The target is a GNAT-family acetyltransferase from Catenibacterium.

Target sequence: MERIECCSFIITMKIFETERLTIRTLDENDIDRLVEYRSKKTVSQYQSWNRYTKRDAVKLIKKCKDTVIEHKKGSMQFGITIKGSQHLIGDLHIEIMAPHTFSIGYTLDDVFWNNGFGTEAVLGLLSYMYEEHGFFKCIAYIYKQNEKSRHLLKKIGFKKFDESFFYGDEGYIFDLGNLQNIYFVLQ

Starting minibinder: VRIEVDIGGVIIVYEFDNVELVNDDDDPAQQARDRVYYDADNDRLIIVDYDLVDGELIAMRLKEEPLSQ

In silico complex, binder last:
């Protein structure tokens, strides 16, 4: 029987890396950073929360602590850091919606905007989900006023597929089989 | 899943067998947004979009998105 050593893990675990970023699990040491950047009005204006409290961060970490990527309904949250740092600069949300389809959301602290970190994190996640887990469709919904996210999604190659009439959302979809085309274009 | 919509006193019923709600956020403070169901029999998403005024449904939109294409 696997014993206590398997259950006595480090609080966080690296999921993947990009050129500049480490994507990892969250733990209790991330609570203050989550509250700090998610509570900024600049950050929250296009997100699903109005206020973000310490209790909200505790709930988030508890919800995602033991979640794993599976080919069935599930929700995951990962932290974004710059390589070599434990300082959280943002986070990624993943919802498994079908055996090979997931949706994404992301949040970055506004001091790290305009450095290509959002694009780098999303491309890294798409590559990771395709190569390591065999997902081939990704969906994102954004508020229609969120021009930064729209630009990011279109630049990566997402295509608009839905427009919410009542909630002011736009739906975007990406076929992960097209990742090789993106590599050519972006180099 | 059974969805009933009252449009001008006419009740329209949509029924989908073997579908699972896949975007149910655990956060009760979330803003209202589309509900997304997975239909395993047809490998598609069913996206349901509502217009509510004071908790009363006044209009509904439904979109079916095939995944295996």
């Amino acid at each position: 029987m696997e014993r206590i050593e398997c259950c006595s893990f480090i609080i966080t675990m690296k999921i993947f890396e990009t050129e500049r970023l480490t994507i990892r699990t969250l733990d209790e040491n991330d609570i203050d950073r989550l509250v700090e950047y998610r509570s900024k009005k600049t950050v929250s204006q296009y997100q699903s929360w109005n206020r973000y409290t310490k209790r909200d961060a505790v709930k988030l970490i508890k919800k995602c602590k033991d979640t794993v990527i599976e080919h069935k309904k599930g929700s995951m949250q990962f932290g974004i850091t710059i390589k070599g740092s434990q300082h959280l600069i943002g986070d990624l949300h993943i919802e498994i919606m079908a055996p090979h389809t997931f949706s994404i959301g992301y949040t970055l602290d506004d001091v790290f905007w305009n450095n290509g970190f959002g694009t780098e994190a999303v491309l890294g996640l798409l590559s990771y989900m395709y190569e390591e887990h065999g997902f081939f469709k990704c969906i994102a919904y954004i508020y229609k006023q969120n021009e930064k996210s729209r630009h990011l999604l279109k630049k990566i190659g997402f295509k608009k597929f839905d427009e919410s009439f009542f909630y002011g959302d736009e739906g975007y979809i990406f076929d992960l089989g097209n990742l090789q085309n993106i590599y050519f274009v972006l180099q | 899943v059974r969805i009933e919509v009252d449009i001008g006193g006419v009740i329209i019923v949509y029924e989908f067998d073997n579908v699972e709600l896949v975007n149910d956020d655990d956060d009760p403070a979330q803003q209202a947004r589309d509900r997304v169901y997975y239909d395993a029999d047809n490998d598609r998403l069913i996206i349901v979009d509502y217009d509510l005024v004071d908790g009363e449904l006044i209009a509904m939109r439904l979109k079916e998105e095939p995944l295996s294409q």

All structures and effects on binding here are computed, and none has been measured.

## Positions 23, 30, 50 and 59

Is the binder variant N23→H + Q30→H + Y50→L + A59→L a gain, a loss or neutral? A predicted loss, so the starting design remains the current lead. Originally, Q30 hydrogen-bonds to target S48, Y50 makes a backbone hydrogen bond with target Y167, A59 rests on target F166, and N23 grazes target E95 and M97. The variant cannot be placed reliably, and no single mutation can be blamed.

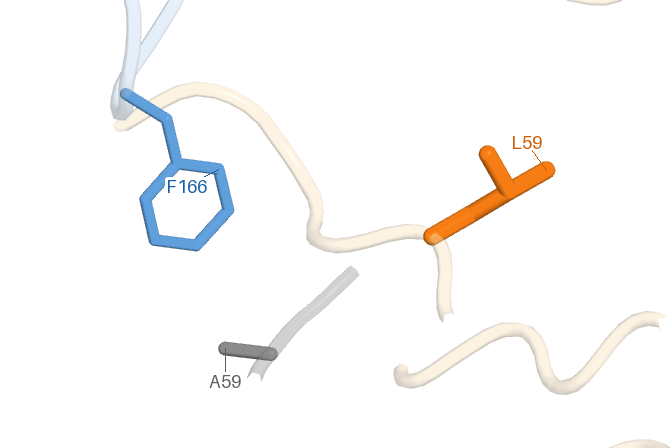
A59→L overlaid on the lead's pose near target F166, with the old side chain gray, the new orange and the target blue. Dashes in these pictures mark polar contacts in a single prediction; only those that persist from model to model count as bonds in the text.

## Position 21

Would L21→F outcompete the current lead? No, it is expected to lose. L21 makes a backbone hydrogen bond with target K73. A rigid ring may fit poorly here, but without a dependable pose the cause is unclear.

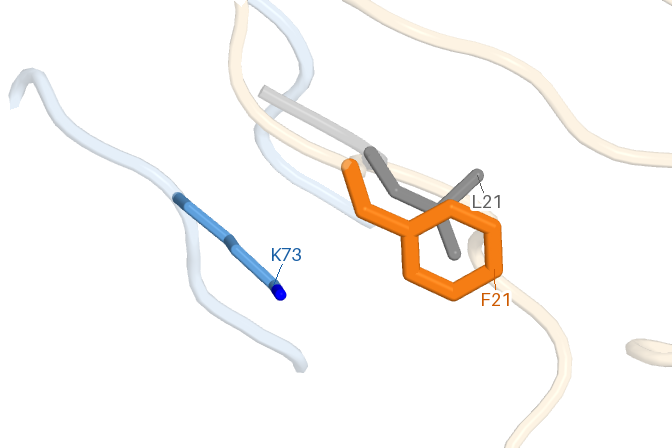
L21→F overlaid on the lead's pose near target K73.

## Position 34

Does binding drop with D34→R? No, predicted binding climbs sharply, and this variant becomes the current lead. On strand 4, aspartate hydrogen-bonds to target S164 but sits near the negative charges of target D162 and D169. Arginine forms a salt bridge with D169, lies against target Y141 and Y167, and makes a backbone hydrogen bond with the latter. Turning repulsion into attraction probably explains much of the gain.

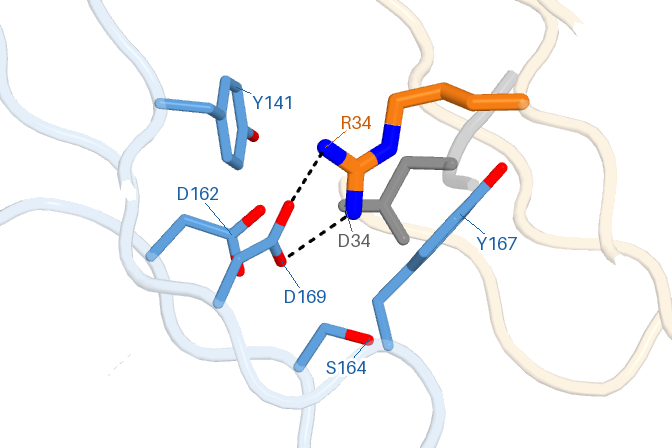
D34→R among target Y141, D162, S164, Y167 and D169.

## Position 23

What does N23→S do to affinity? It greatly lowers predicted affinity. On strand 3, asparagine hydrogen-bonds to target E95 and touches target M97. The shorter serine keeps no stable contact, but the whole binder also sits differently, so the loss may not be purely local.

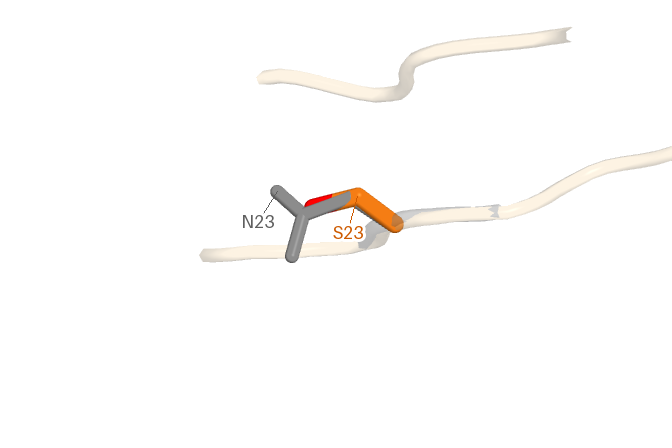
N23→S with the two binders superimposed and no target residue drawn.

## Position 29

True or false: A29→K weakens binding? False, predicted binding strengthens, and the mutation is kept. The loop alanine has no lasting contact, whereas lysine reaches target S48 and N50 and hydrogen-bonds to the backbone of target S44, Q47 and W49. Its long side chain and charged amine plausibly suit these carbonyl oxygens.

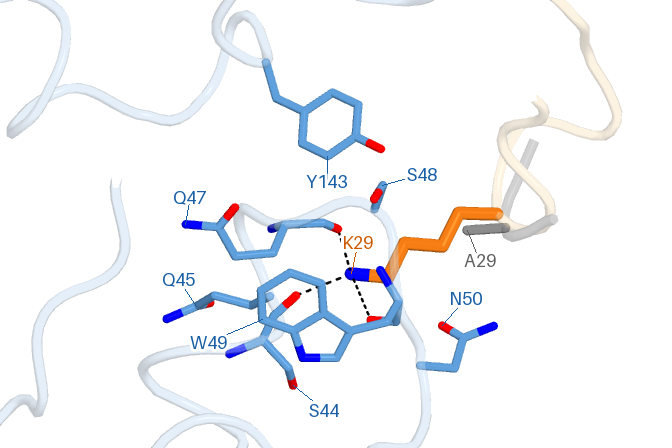
A29→K beside target S44, Q45, Q47, S48, W49 and N50.

## Position 51

Is D51→E a gain, a loss or neutral? Neutral in the prediction, so the current lead stays. Both acids rest on target F166 from strand 5, and the extra length finds no new partner.

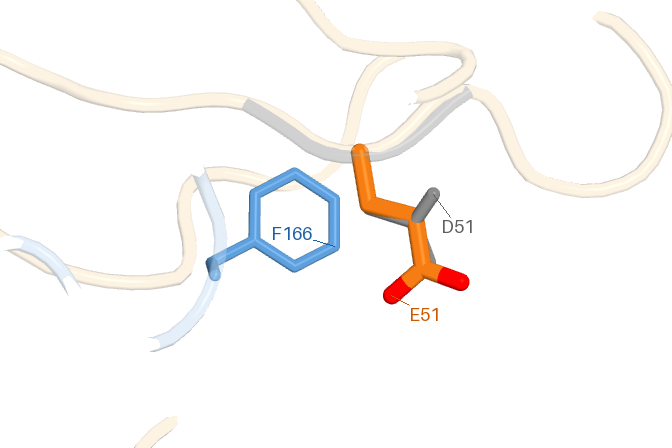
D51→E beside target F166.

## Position 65

Would E65→L outcompete the current lead? Yes, it is predicted to, and it takes over. On strand 6, glutamate lies against target F161. Leucine keeps that contact and adds target I173, while binder I47 now meets target Y141. This hydrophobic patch likely prefers a nonpolar neighbor to a carboxylate.

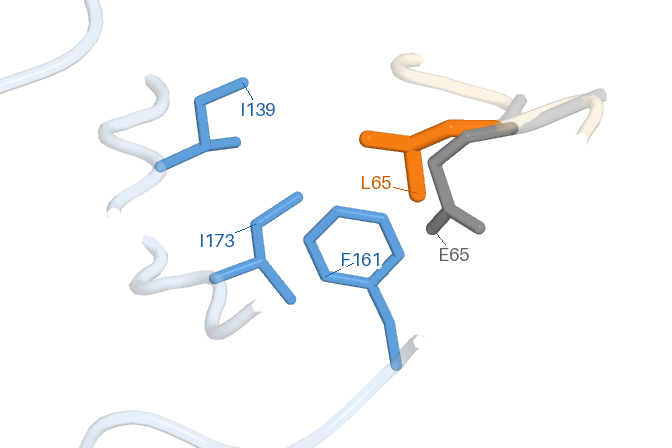
E65→L near target I139, F161 and I173.

## Position 67

Does binding drop with L67→F? Yes, modeled binding drops steeply. The loop leucine sits against target T101 and makes a backbone hydrogen bond with target K137. The larger ring may disrupt that arrangement, though the variant has no reliable pose to confirm this.

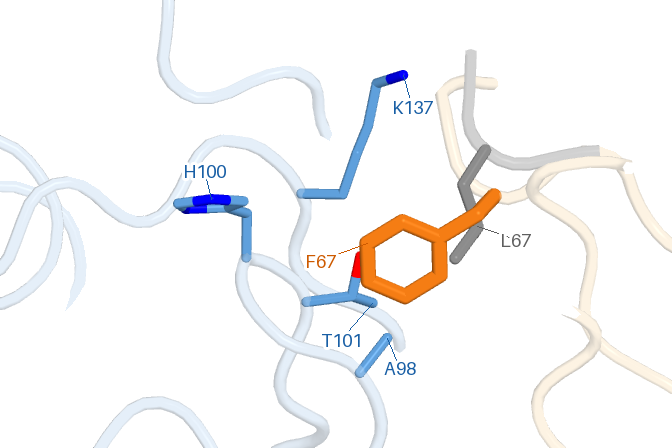
L67→F overlaid on the lead's pose near target A98, H100, T101 and K137.

## Position 23 again

What does N23→S do to affinity now that the binder carries K29 and L65? Predicted affinity holds steady, and the current lead stays. Serine trades asparagine's packing against target E95 and M97 for a hydrogen bond to E95. The added contacts elsewhere may hold the binder in place, making a previously costly mutation tolerable.

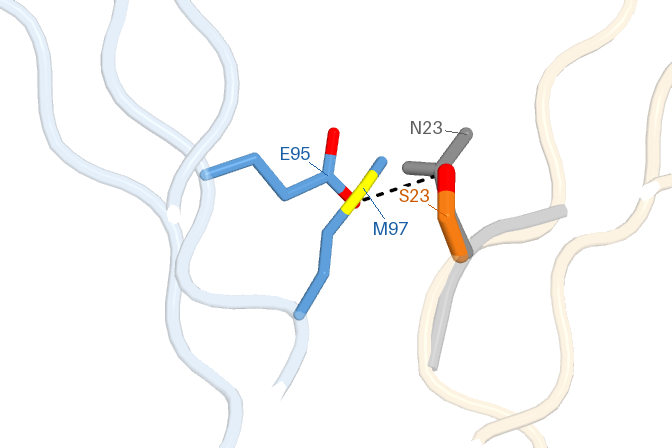
N23→S beside target E95 and M97.

## Positions 23, 28, 51 and 60

True or false: N23→S + P28→K + D51→E + M60→R weakens binding? False, the variant is predicted to bind better and becomes the current lead. S23 again hydrogen-bonds to target E95. Binder residue 28 still only brushes target S48, and residues 51 and 60 still rest on target F166. Elsewhere, binder V22 meets target K73 and K29 bonds to the backbone of target Q45, although binder D25 approaches the like-charged E95. No one mutation can take the credit.

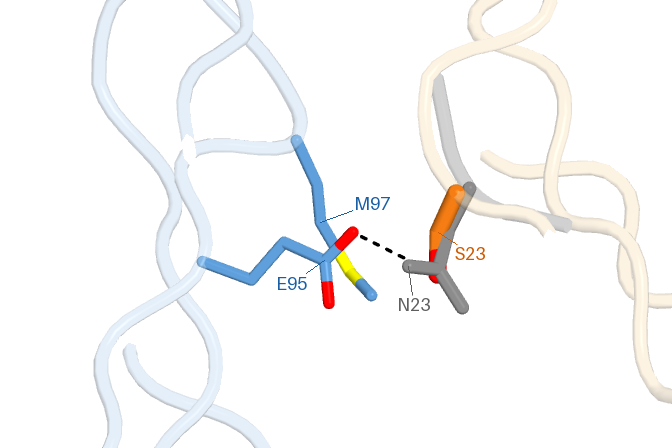
N23→S in the combined variant, beside target E95 and M97.

## Position 38

Is Y38→F a gain, a loss or neutral? It is predicted to be neutral, and tyrosine stays. Both rings lie against target A98 and P99 from strand 4, suggesting that the hydroxyl is dispensable.

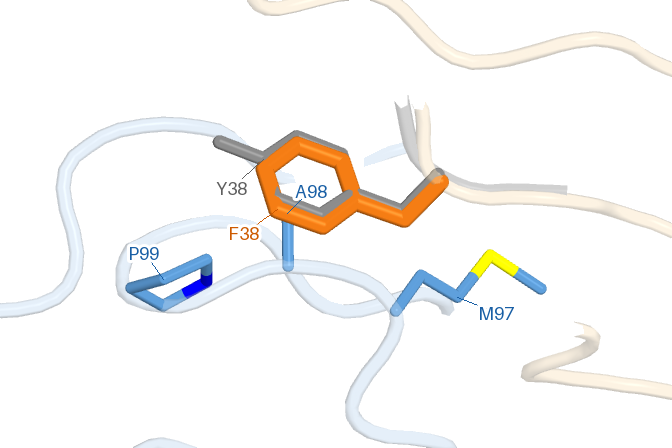
Y38→F near target M97, A98 and P99.

## Position 27

Would D27→N outcompete the current lead? Probably not; they are modeled as evenly matched, and aspartate stays. Asparagine keeps the hydrogen bond to target Y143 and exchanges contact with target Y167 for target S48. The charge appears unnecessary.

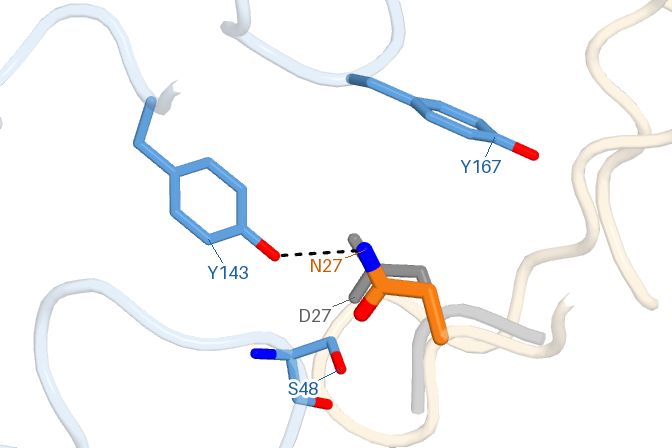
D27→N among target S48, Y143 and Y167.

## Positions 27, 36, 47 and 67

Does binding drop with D27→S + V36→E + I47→F + L67→Q? Yes, predicted binding falls heavily, and the binder sits differently. Binder residue 27 loses target Y143 and Y167, residue 36 loses target M97, and residue 67 loses target T101 and K137. Residue 47 leaves target Y141 and F161 and merely skims Y167. Disrupted hydrophobic packing is a plausible cause, but the mutations' effects cannot be separated.

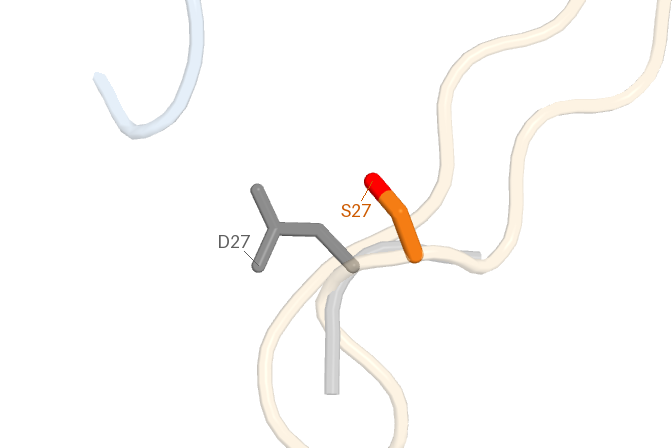
D27→S with the two binders superimposed and no target residue drawn.

## Position 51 again

What does the reversal E51→D do to affinity? Nothing meaningful is predicted, so glutamate stays. Either acid touches target F166, and binder R33 picks up a backbone hydrogen bond with target Y167. The earlier combined gain therefore seems not to require E51.

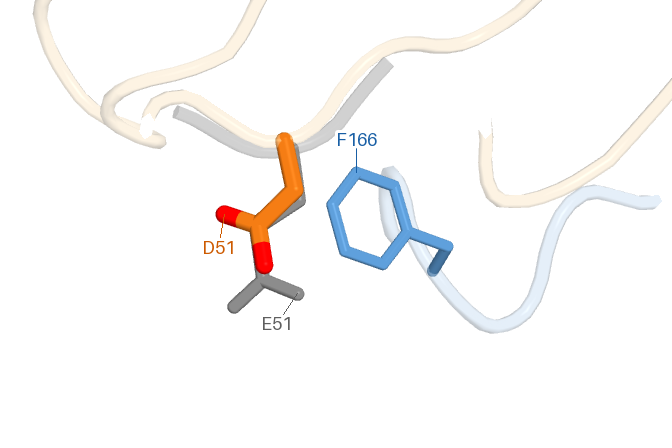
E51→D beside target F166.

## Position 50

True or false: Y50→D weakens binding? False, computed binding barely shifts, and the current lead stays. By now the tyrosine only grazes target F166, so there is probably little to lose when aspartate makes no lasting contact. Binder R33 again bonds with target Y167.

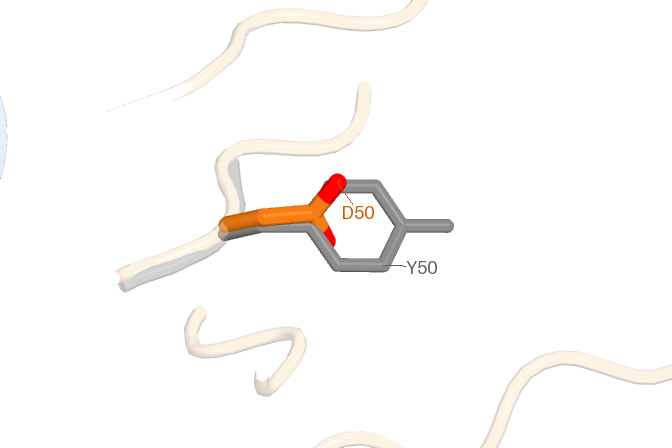
Y50→D with no target residue drawn.

## Position 25

Is D25→E a gain, a loss or neutral? Neutral by prediction, so it is not kept. Glutamate now touches target E95 but preserves the pairing of like charges. New backbone hydrogen bonds from binder K29 to target S48 and binder R33 to target Y167 bring no evident benefit.

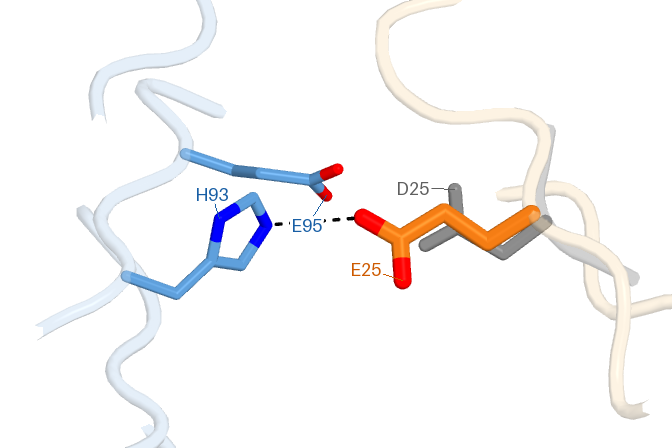
D25→E near target H93 and E95.

## Position 38 again

Would Y38→V outcompete the current lead? No, it is expected to lose by a wide margin. Valine keeps contact with target A98 but no longer reaches target P99. Since phenylalanine is tolerated, an aromatic face against that proline seems to be what matters.

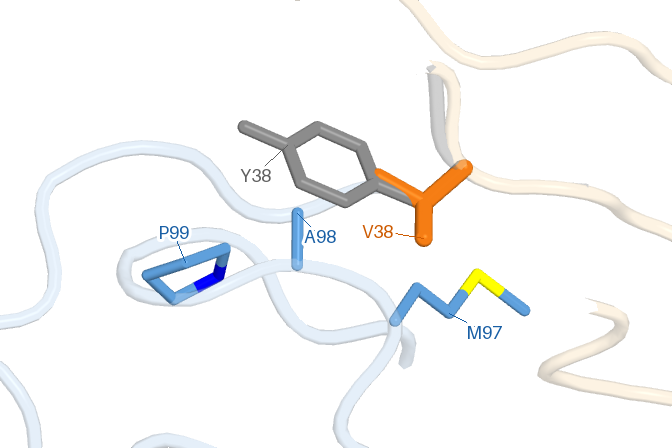
Y38→V near target M97, A98 and P99.

## The overall lead

Which design ranks highest? The one carrying N23→S + P28→K + A29→K + D34→R + D51→E + M60→R + E65→L, which is predicted to bind far better than the start, with a confidently modeled interface.

Its sequence: VRIEVDIGGVIIVYEFDNVELVSDDDDKKQQARRRVYYDADNDRLIIVDYELVDGELIARRLKELPLSQ

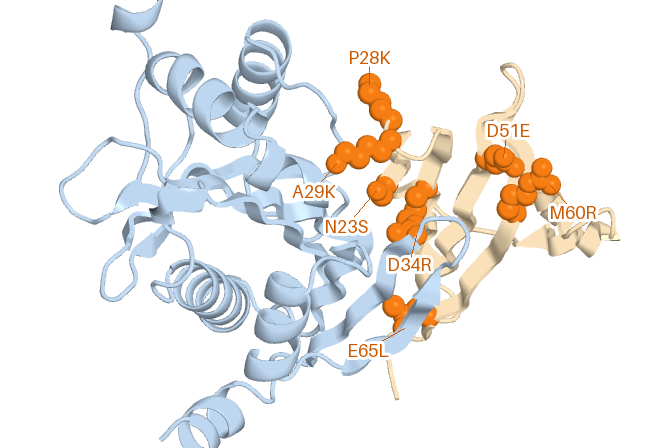
The final complex, with the target pale blue, the binder pale orange and side chains that differ from the start as orange spheres.

What does this target want from a binder? The predictions favor arginine at binder position 34, facing target D169, Y141 and Y167, and lysine at 29, reaching the target backbone from S44 to W49. They also favor leucine at 65 against target F161 and I173, and an aromatic ring at 38 over target A98 and P99. Binder V36 and I47 supply further nonpolar contacts, though neither is tested alone.

The predictions argue against an acid at binder position 34, valine at 38, and phenylalanine at 21 or 67. Conservative swaps at 25, 27 and 51 are tolerated, as is aspartate at 50, while tolerance of serine at 23 depends on the rest of the binder.